# Fitting a helical minibinder to a PepSY domain

How can a binder cover greasy side chains when they sit among positive charges? That was the problem at this site on a PepSY domain-containing protein from Methanomicrobia, where leucine, isoleucine and valine lay beside arginine and lysine. Hydrocarbon favors burial, while a charge needs water or a partner.

The target sequence was: MEIKNASEATEKALSFLMEKYPLRSRIAKPVKTSRENNLWIVELNIGIVRVLIATMKIDAVSGEILEYNIPPVGEQLTS

The starting minibinder, 75 residues long, was: SSEAVDNLREVVNVFRDVMEKQGPKVKKKEQREDRDDAFEGLNLALKDPRLSDKEKQEVQELKNLHKAAVKKFMN

Every structure and binding outcome here came from computation, and none was measured. Each variant carried one change to the template, meaning the best binder up to that point.

At the outset, the binder's first helix laid Leu8, Val11, Val14 and Phe15 across the target's Leu23, Ile27, Ile48 and Val49. Binder Asp17 and Asp37 formed salt bridges with target Arg26 and Arg24, respectively.

## p.Val14Leu

With p.Val14Leu, the binder was predicted to hold the target about as firmly. Leucine, like valine, reached from the first helix to target Leu23 and Arg26. The binder resettled, hydrogen bonding its Asn7 to the backbone of target Ile48, but losing its Asp17 salt bridge and bringing its own Arg50 near the target's Arg50. These effects may have cancelled, and the template stayed.

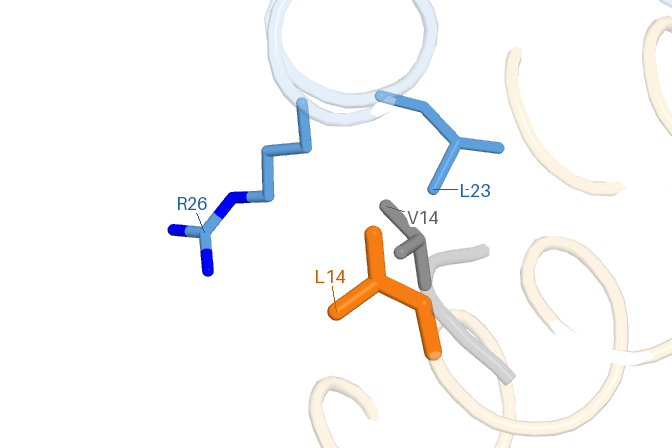
The p.Val14Leu change beside target Leu23 and Arg26, with the old side chain gray, the new one orange and target residues blue. Each close-up shows one of several predicted models, with close polar atoms joined by dashes; only those that persist from model to model count as bonds in the text.

## p.Val11Leu

For p.Val11Leu, predicted affinity came out essentially flat. Valine, in the first helix, had rested against target Ile27 and Ile48, and the longer leucine also reached Leu23. In the adjusted pose, binder Glu3 paired with target Lys29 while binder Asp17 let go of target Arg26. The change was not kept.

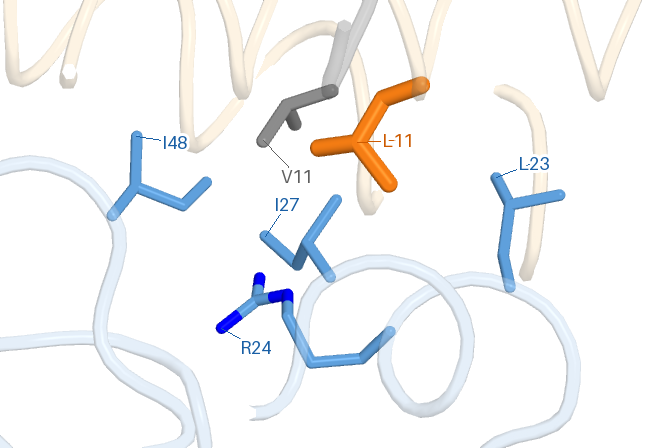
The p.Val11Leu change among target Leu23, Arg24, Ile27 and Ile48.

## p.Leu8Arg

After p.Leu8Arg, the expected affinity for the target was lower. This first-helix leucine had covered target Ile48 and Val49, and the variant could not be placed reliably. A charged group probably suited that greasy surface poorly, and leucine stayed.

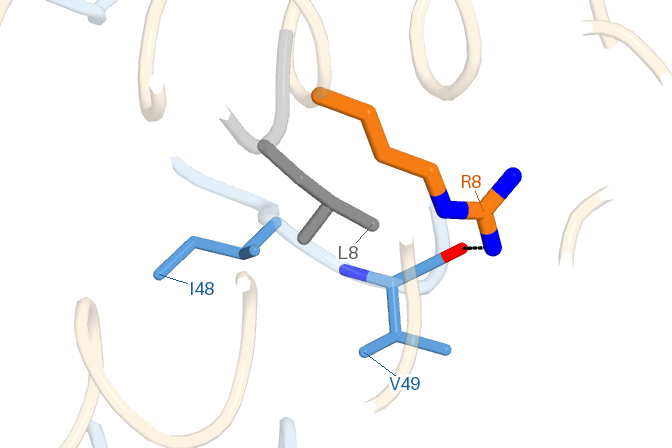
The p.Leu8Arg change beside target Ile48 and Val49.

## p.Val18Glu

With p.Val18Glu, the modelled grip was about as firm as before. Valine had only grazed target Arg26 from the first helix, and glutamate found no lasting partner despite that nearby positive charge. The binder moved, again trading its Asp17 salt bridge for one between its Glu3 and target Lys29. The template stood.

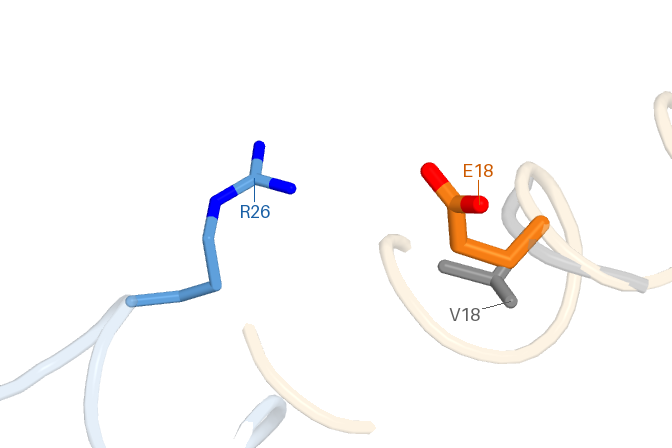
The p.Val18Glu change near target Arg26, with the old binder laid onto the new pose.

## p.Val18Ile

The affinity prediction for p.Val18Ile was also roughly level. Isoleucine added a carbon where valine had brushed target Arg26, but the resulting pose was too uncertain to interpret. Valine remained.

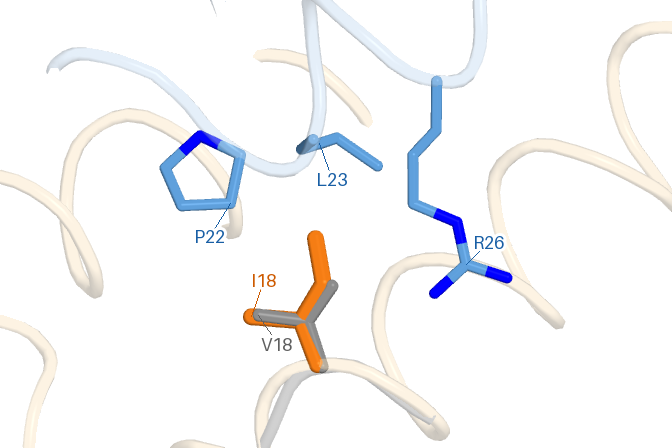
The p.Val18Ile variant laid onto the earlier design's pose, near target Pro22, Leu23 and Arg26.

## p.Asp37Asn

After p.Asp37Asn, computed affinity was much the same. In the second helix, aspartate had paired with target Arg24 and touched Val73. Asparagine kept the shape without the charge, but no dependable pose emerged to explain the tie. The change was dropped.

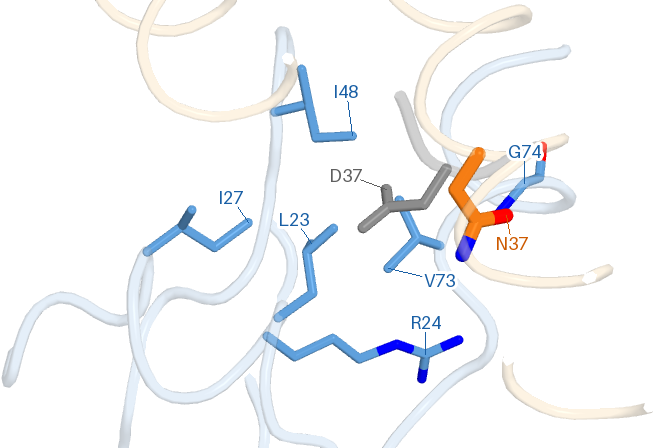
The p.Asp37Asn change amid target residues including Arg24, Ile48 and Val73.

## p.Lys29Gln

With p.Lys29Gln, the binder was predicted to hold the target far more firmly. Neither side chain at this second-helix position kept contact with the target. The binder repositioned, however, bringing its Val26 onto target Pro22 and its Glu40 onto target Val49, while its Asp37 left target Val73. Removing a positive charge may have eased the approach to an arginine-rich site, though no direct contact showed this. This variant became the template.

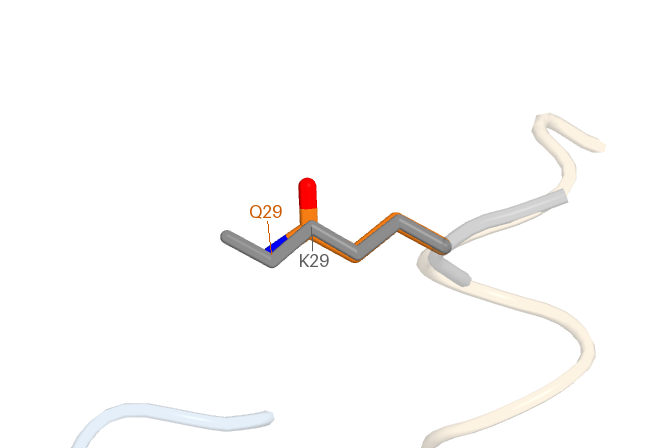
The p.Lys29Gln change, with the old binder laid onto the new pose and no target residue close enough to draw.

## p.Val18Met

For p.Val18Met, predicted affinity went down. In the new template, binder Val18 nestled against target Pro22 and Leu23, whereas methionine only skimmed Leu23. The binder also shifted, losing its Asp17 salt bridge and the contacts from its Val26 and Glu30 to target Pro22 and Tyr21. The longer side chain seemed to fit less well, and valine was retained.

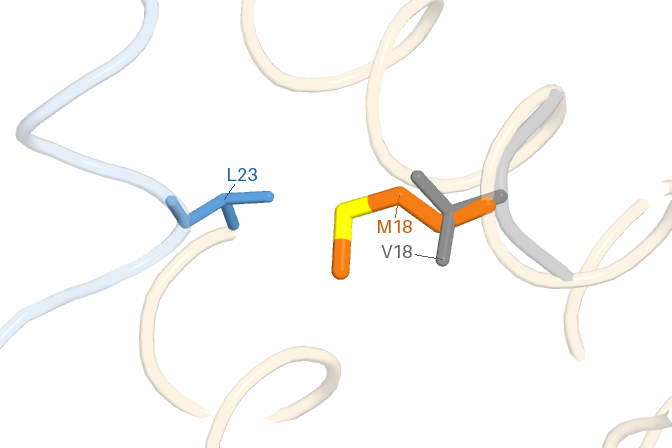
The p.Val18Met change near target Leu23, with the old binder laid onto the new pose.

## p.Val11Ile

After p.Val11Ile, expected affinity was far lower. Valine had fitted against target Ile27 and Ile48, while the variant had no trustworthy placement and was discarded. Leucine had been tolerated on the earlier template, so size alone was a poor explanation. Isoleucine's branching or the newer pose may have mattered.

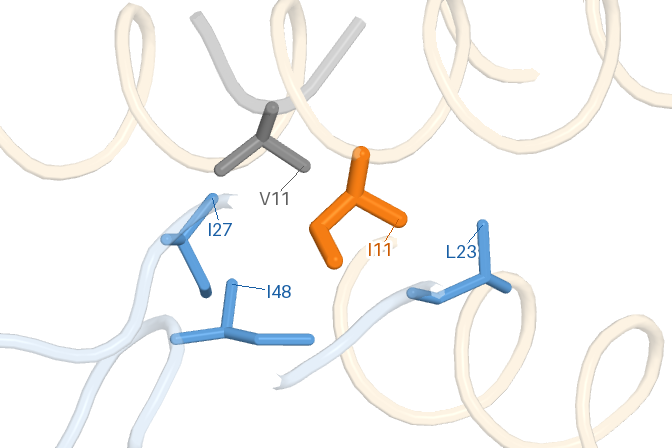
The p.Val11Ile change among target Leu23, Ile27 and Ile48.

## p.Asp34Glu

With p.Asp34Glu, the binder held the target far less firmly in the prediction. This second-helix aspartate had lain against target Leu23 and formed a salt bridge with Arg24. Glutamate preserved the charge, yet gave no convincing complex, perhaps because it reached too far for the space. The template was unchanged.

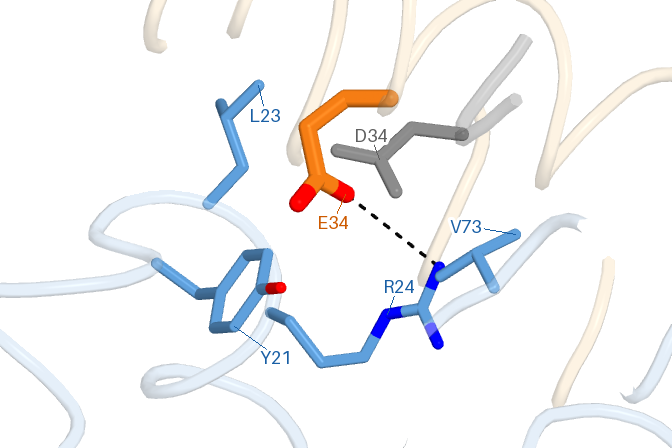
The p.Asp34Glu change with target Tyr21, Leu23, Arg24 and Val73.

## p.Asp17Ser

The affinity prediction for p.Asp17Ser was sharply down. Aspartate had leaned from the first helix onto target Arg26 and paired with its charge, while the short, neutral serine made no persistent contact. As the binder moved, its Ala4 and Asn7 met target Val49 and Ile48, but its Val18 and Val26 left target Pro22. The salt bridge plausibly anchored this template, although variants of the starting design had lost it without net cost. Aspartate stayed.

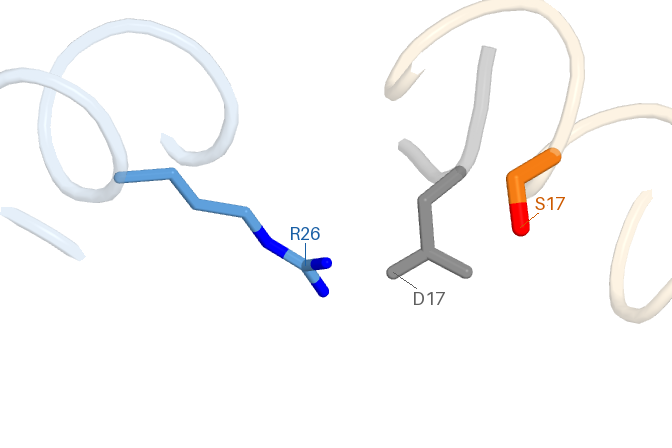
The p.Asp17Ser change beside target Arg26.

## p.Glu3Ala

After p.Glu3Ala, predicted affinity was higher. Neither residue engaged the target consistently from the start of the first helix, so contacts did not explain the gain. Alanine's preference for helices may have contributed. The change joined p.Lys29Gln in the template.

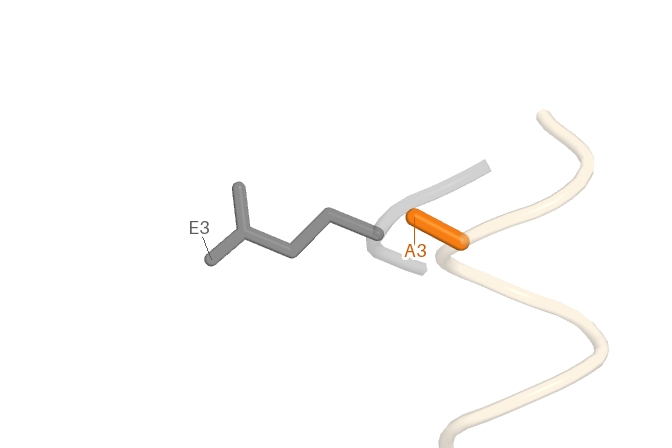
The p.Glu3Ala change, with no target residue near enough to draw.

## p.Asp37Ile

With p.Asp37Ile, the modelled hold was far weaker. Binder Asp37 now touched target Ile48 as well as pairing with Arg24. Isoleucine could offer that arginine neither charge nor hydrogen bonds, a possible reason for the loss, though the variant's pose was unresolved. It was set aside.

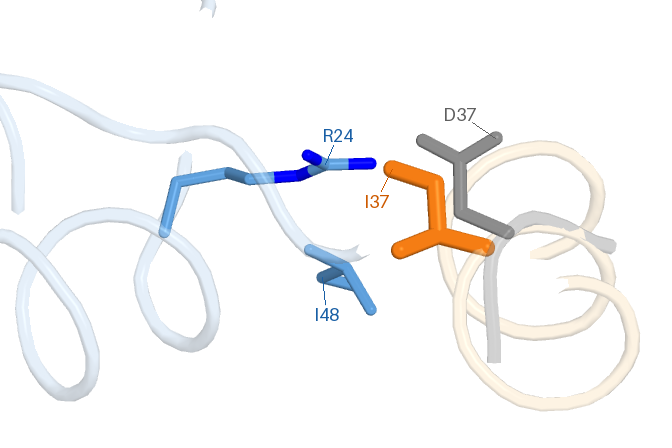
The p.Asp37Ile variant laid onto the earlier design's pose, beside target Arg24 and Ile48.

## p.Glu30Met

For p.Glu30Met, computed affinity fell steeply. Early in the second helix, glutamate had rested against target Tyr21. Methionine met target Leu23 instead, and the binder moved. The new greasy contact apparently could not replace the old contact or the negative charge, and glutamate was kept.

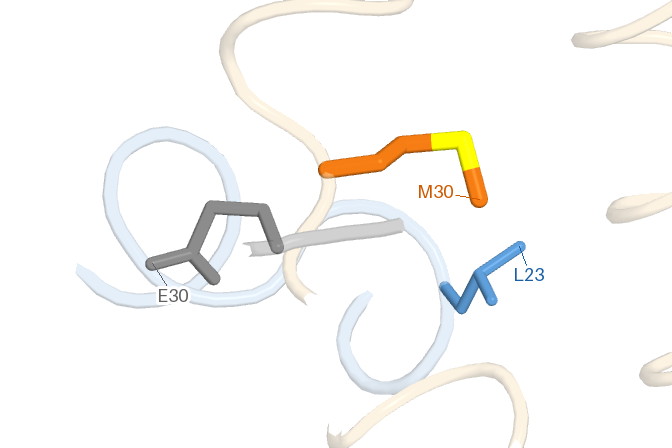
The p.Glu30Met change near target Leu23, with the old binder laid onto the new pose.

## p.Asp34Val

After p.Asp34Val, the expected affinity for the target was higher. Valine gave up the salt bridge to target Arg24 but still lay against that residue and Leu23, and added Ile48. Binder Glu30 gained a hydrogen bond to the backbone of target Leu23, which also met binder Val26 while parting from binder Val14. Binder Val18 reached target Arg26.

Taken with the glutamate result, this suggested that compact hydrophobic fit mattered more than charge at position 34. The change entered the template.

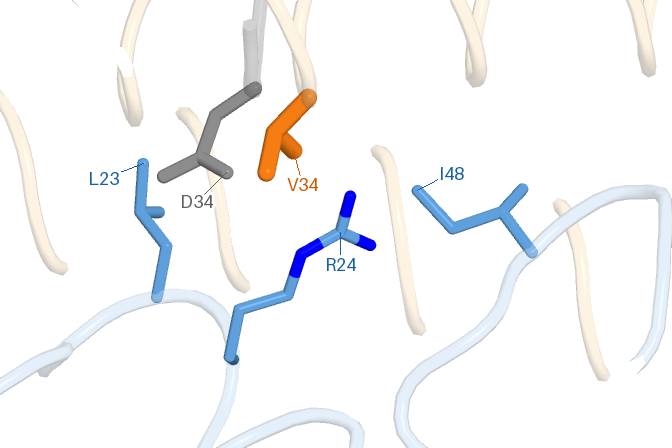
The p.Asp34Val change among target Leu23, Arg24 and Ile48.

## p.Glu55Asp

With p.Glu55Asp, the binder was expected to hold on about as firmly. Neither acid had a regular target partner from the third helix. Binder Glu33 lost touch with target Val73 at little apparent cost, and the change was not adopted.

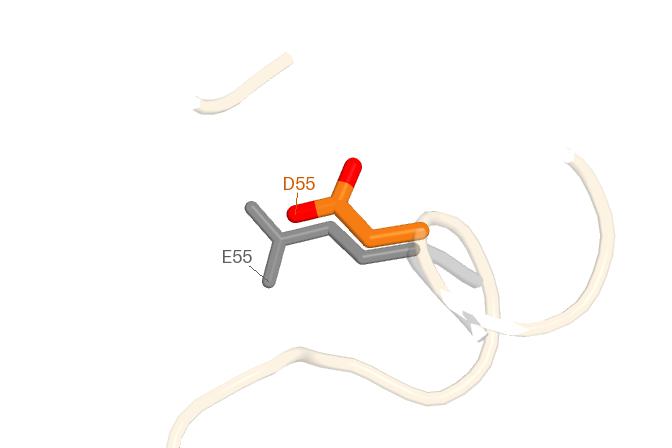
The p.Glu55Asp change, with no target residue within drawing range.

## p.Asp37Phe

For p.Asp37Phe, predicted affinity dropped a long way. A bulky ring replaced the aspartate that had met target Arg24 and Ile48, and the binder could not be positioned with confidence. Since isoleucine had also fared badly and asparagine had tied on an earlier template, this position seemed to prefer a small polar residue. Aspartate remained.

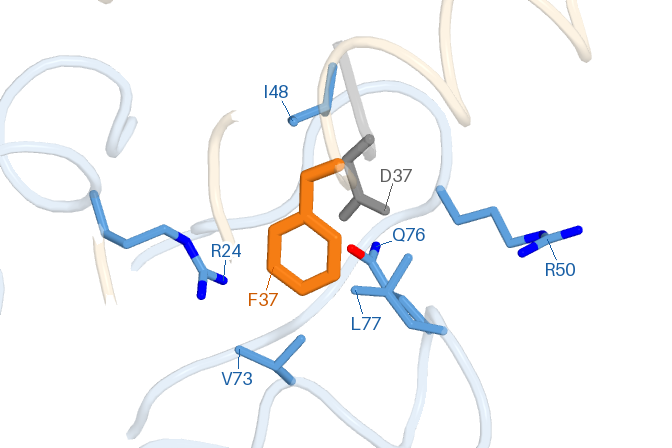
The p.Asp37Phe change amid target residues including Arg24, Ile48, Arg50 and Val73.

## What this target asked of a binder

The best design carried p.Glu3Ala, p.Lys29Gln and p.Asp34Val. It was predicted to bind far better than the start, with a confidently modelled interface.

Its sequence was: SSAAVDNLREVVNVFRDVMEKQGPKVKKQEQREVRDDAFEGLNLALKDPRLSDKEKQEVQELKNLHKAAVKKFMN

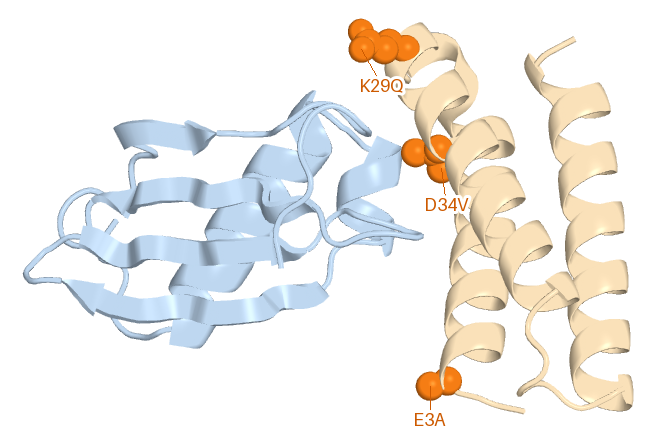
The whole final complex, with the target pale blue, the binder pale orange and the side chains that differ from the start as orange spheres.

The predictions favored a hydrophobic center built mostly from compact side chains. Binder valines at 11, 14, 18, 26 and 34, together with Phe15, covered target Pro22, Leu23, Ile27 and Ile48. Around that center they favored acids, with binder Glu10, Asp17, Asp37 and Glu40 pairing with target Lys29, Arg26, Arg24 and Arg50, respectively. Binder Glu30 hydrogen bonded to the backbone of target Leu23 and Arg24. Outside direct contact, glutamine at binder position 29 and alanine at 3 were preferred, for uncertain reasons.

The predictions argued against arginine at binder position 8, isoleucine at 11, serine at 17, methionine at 18 or 30, glutamate at 34 and large hydrophobic residues at 37. Enlarging the first helix's interface valines never helped. Binder Asp34 and Asp37 had both paired with the same target arginine, yet only Asp34 was profitably replaced by a hydrophobic residue, so each salt bridge had to be judged in its own surroundings.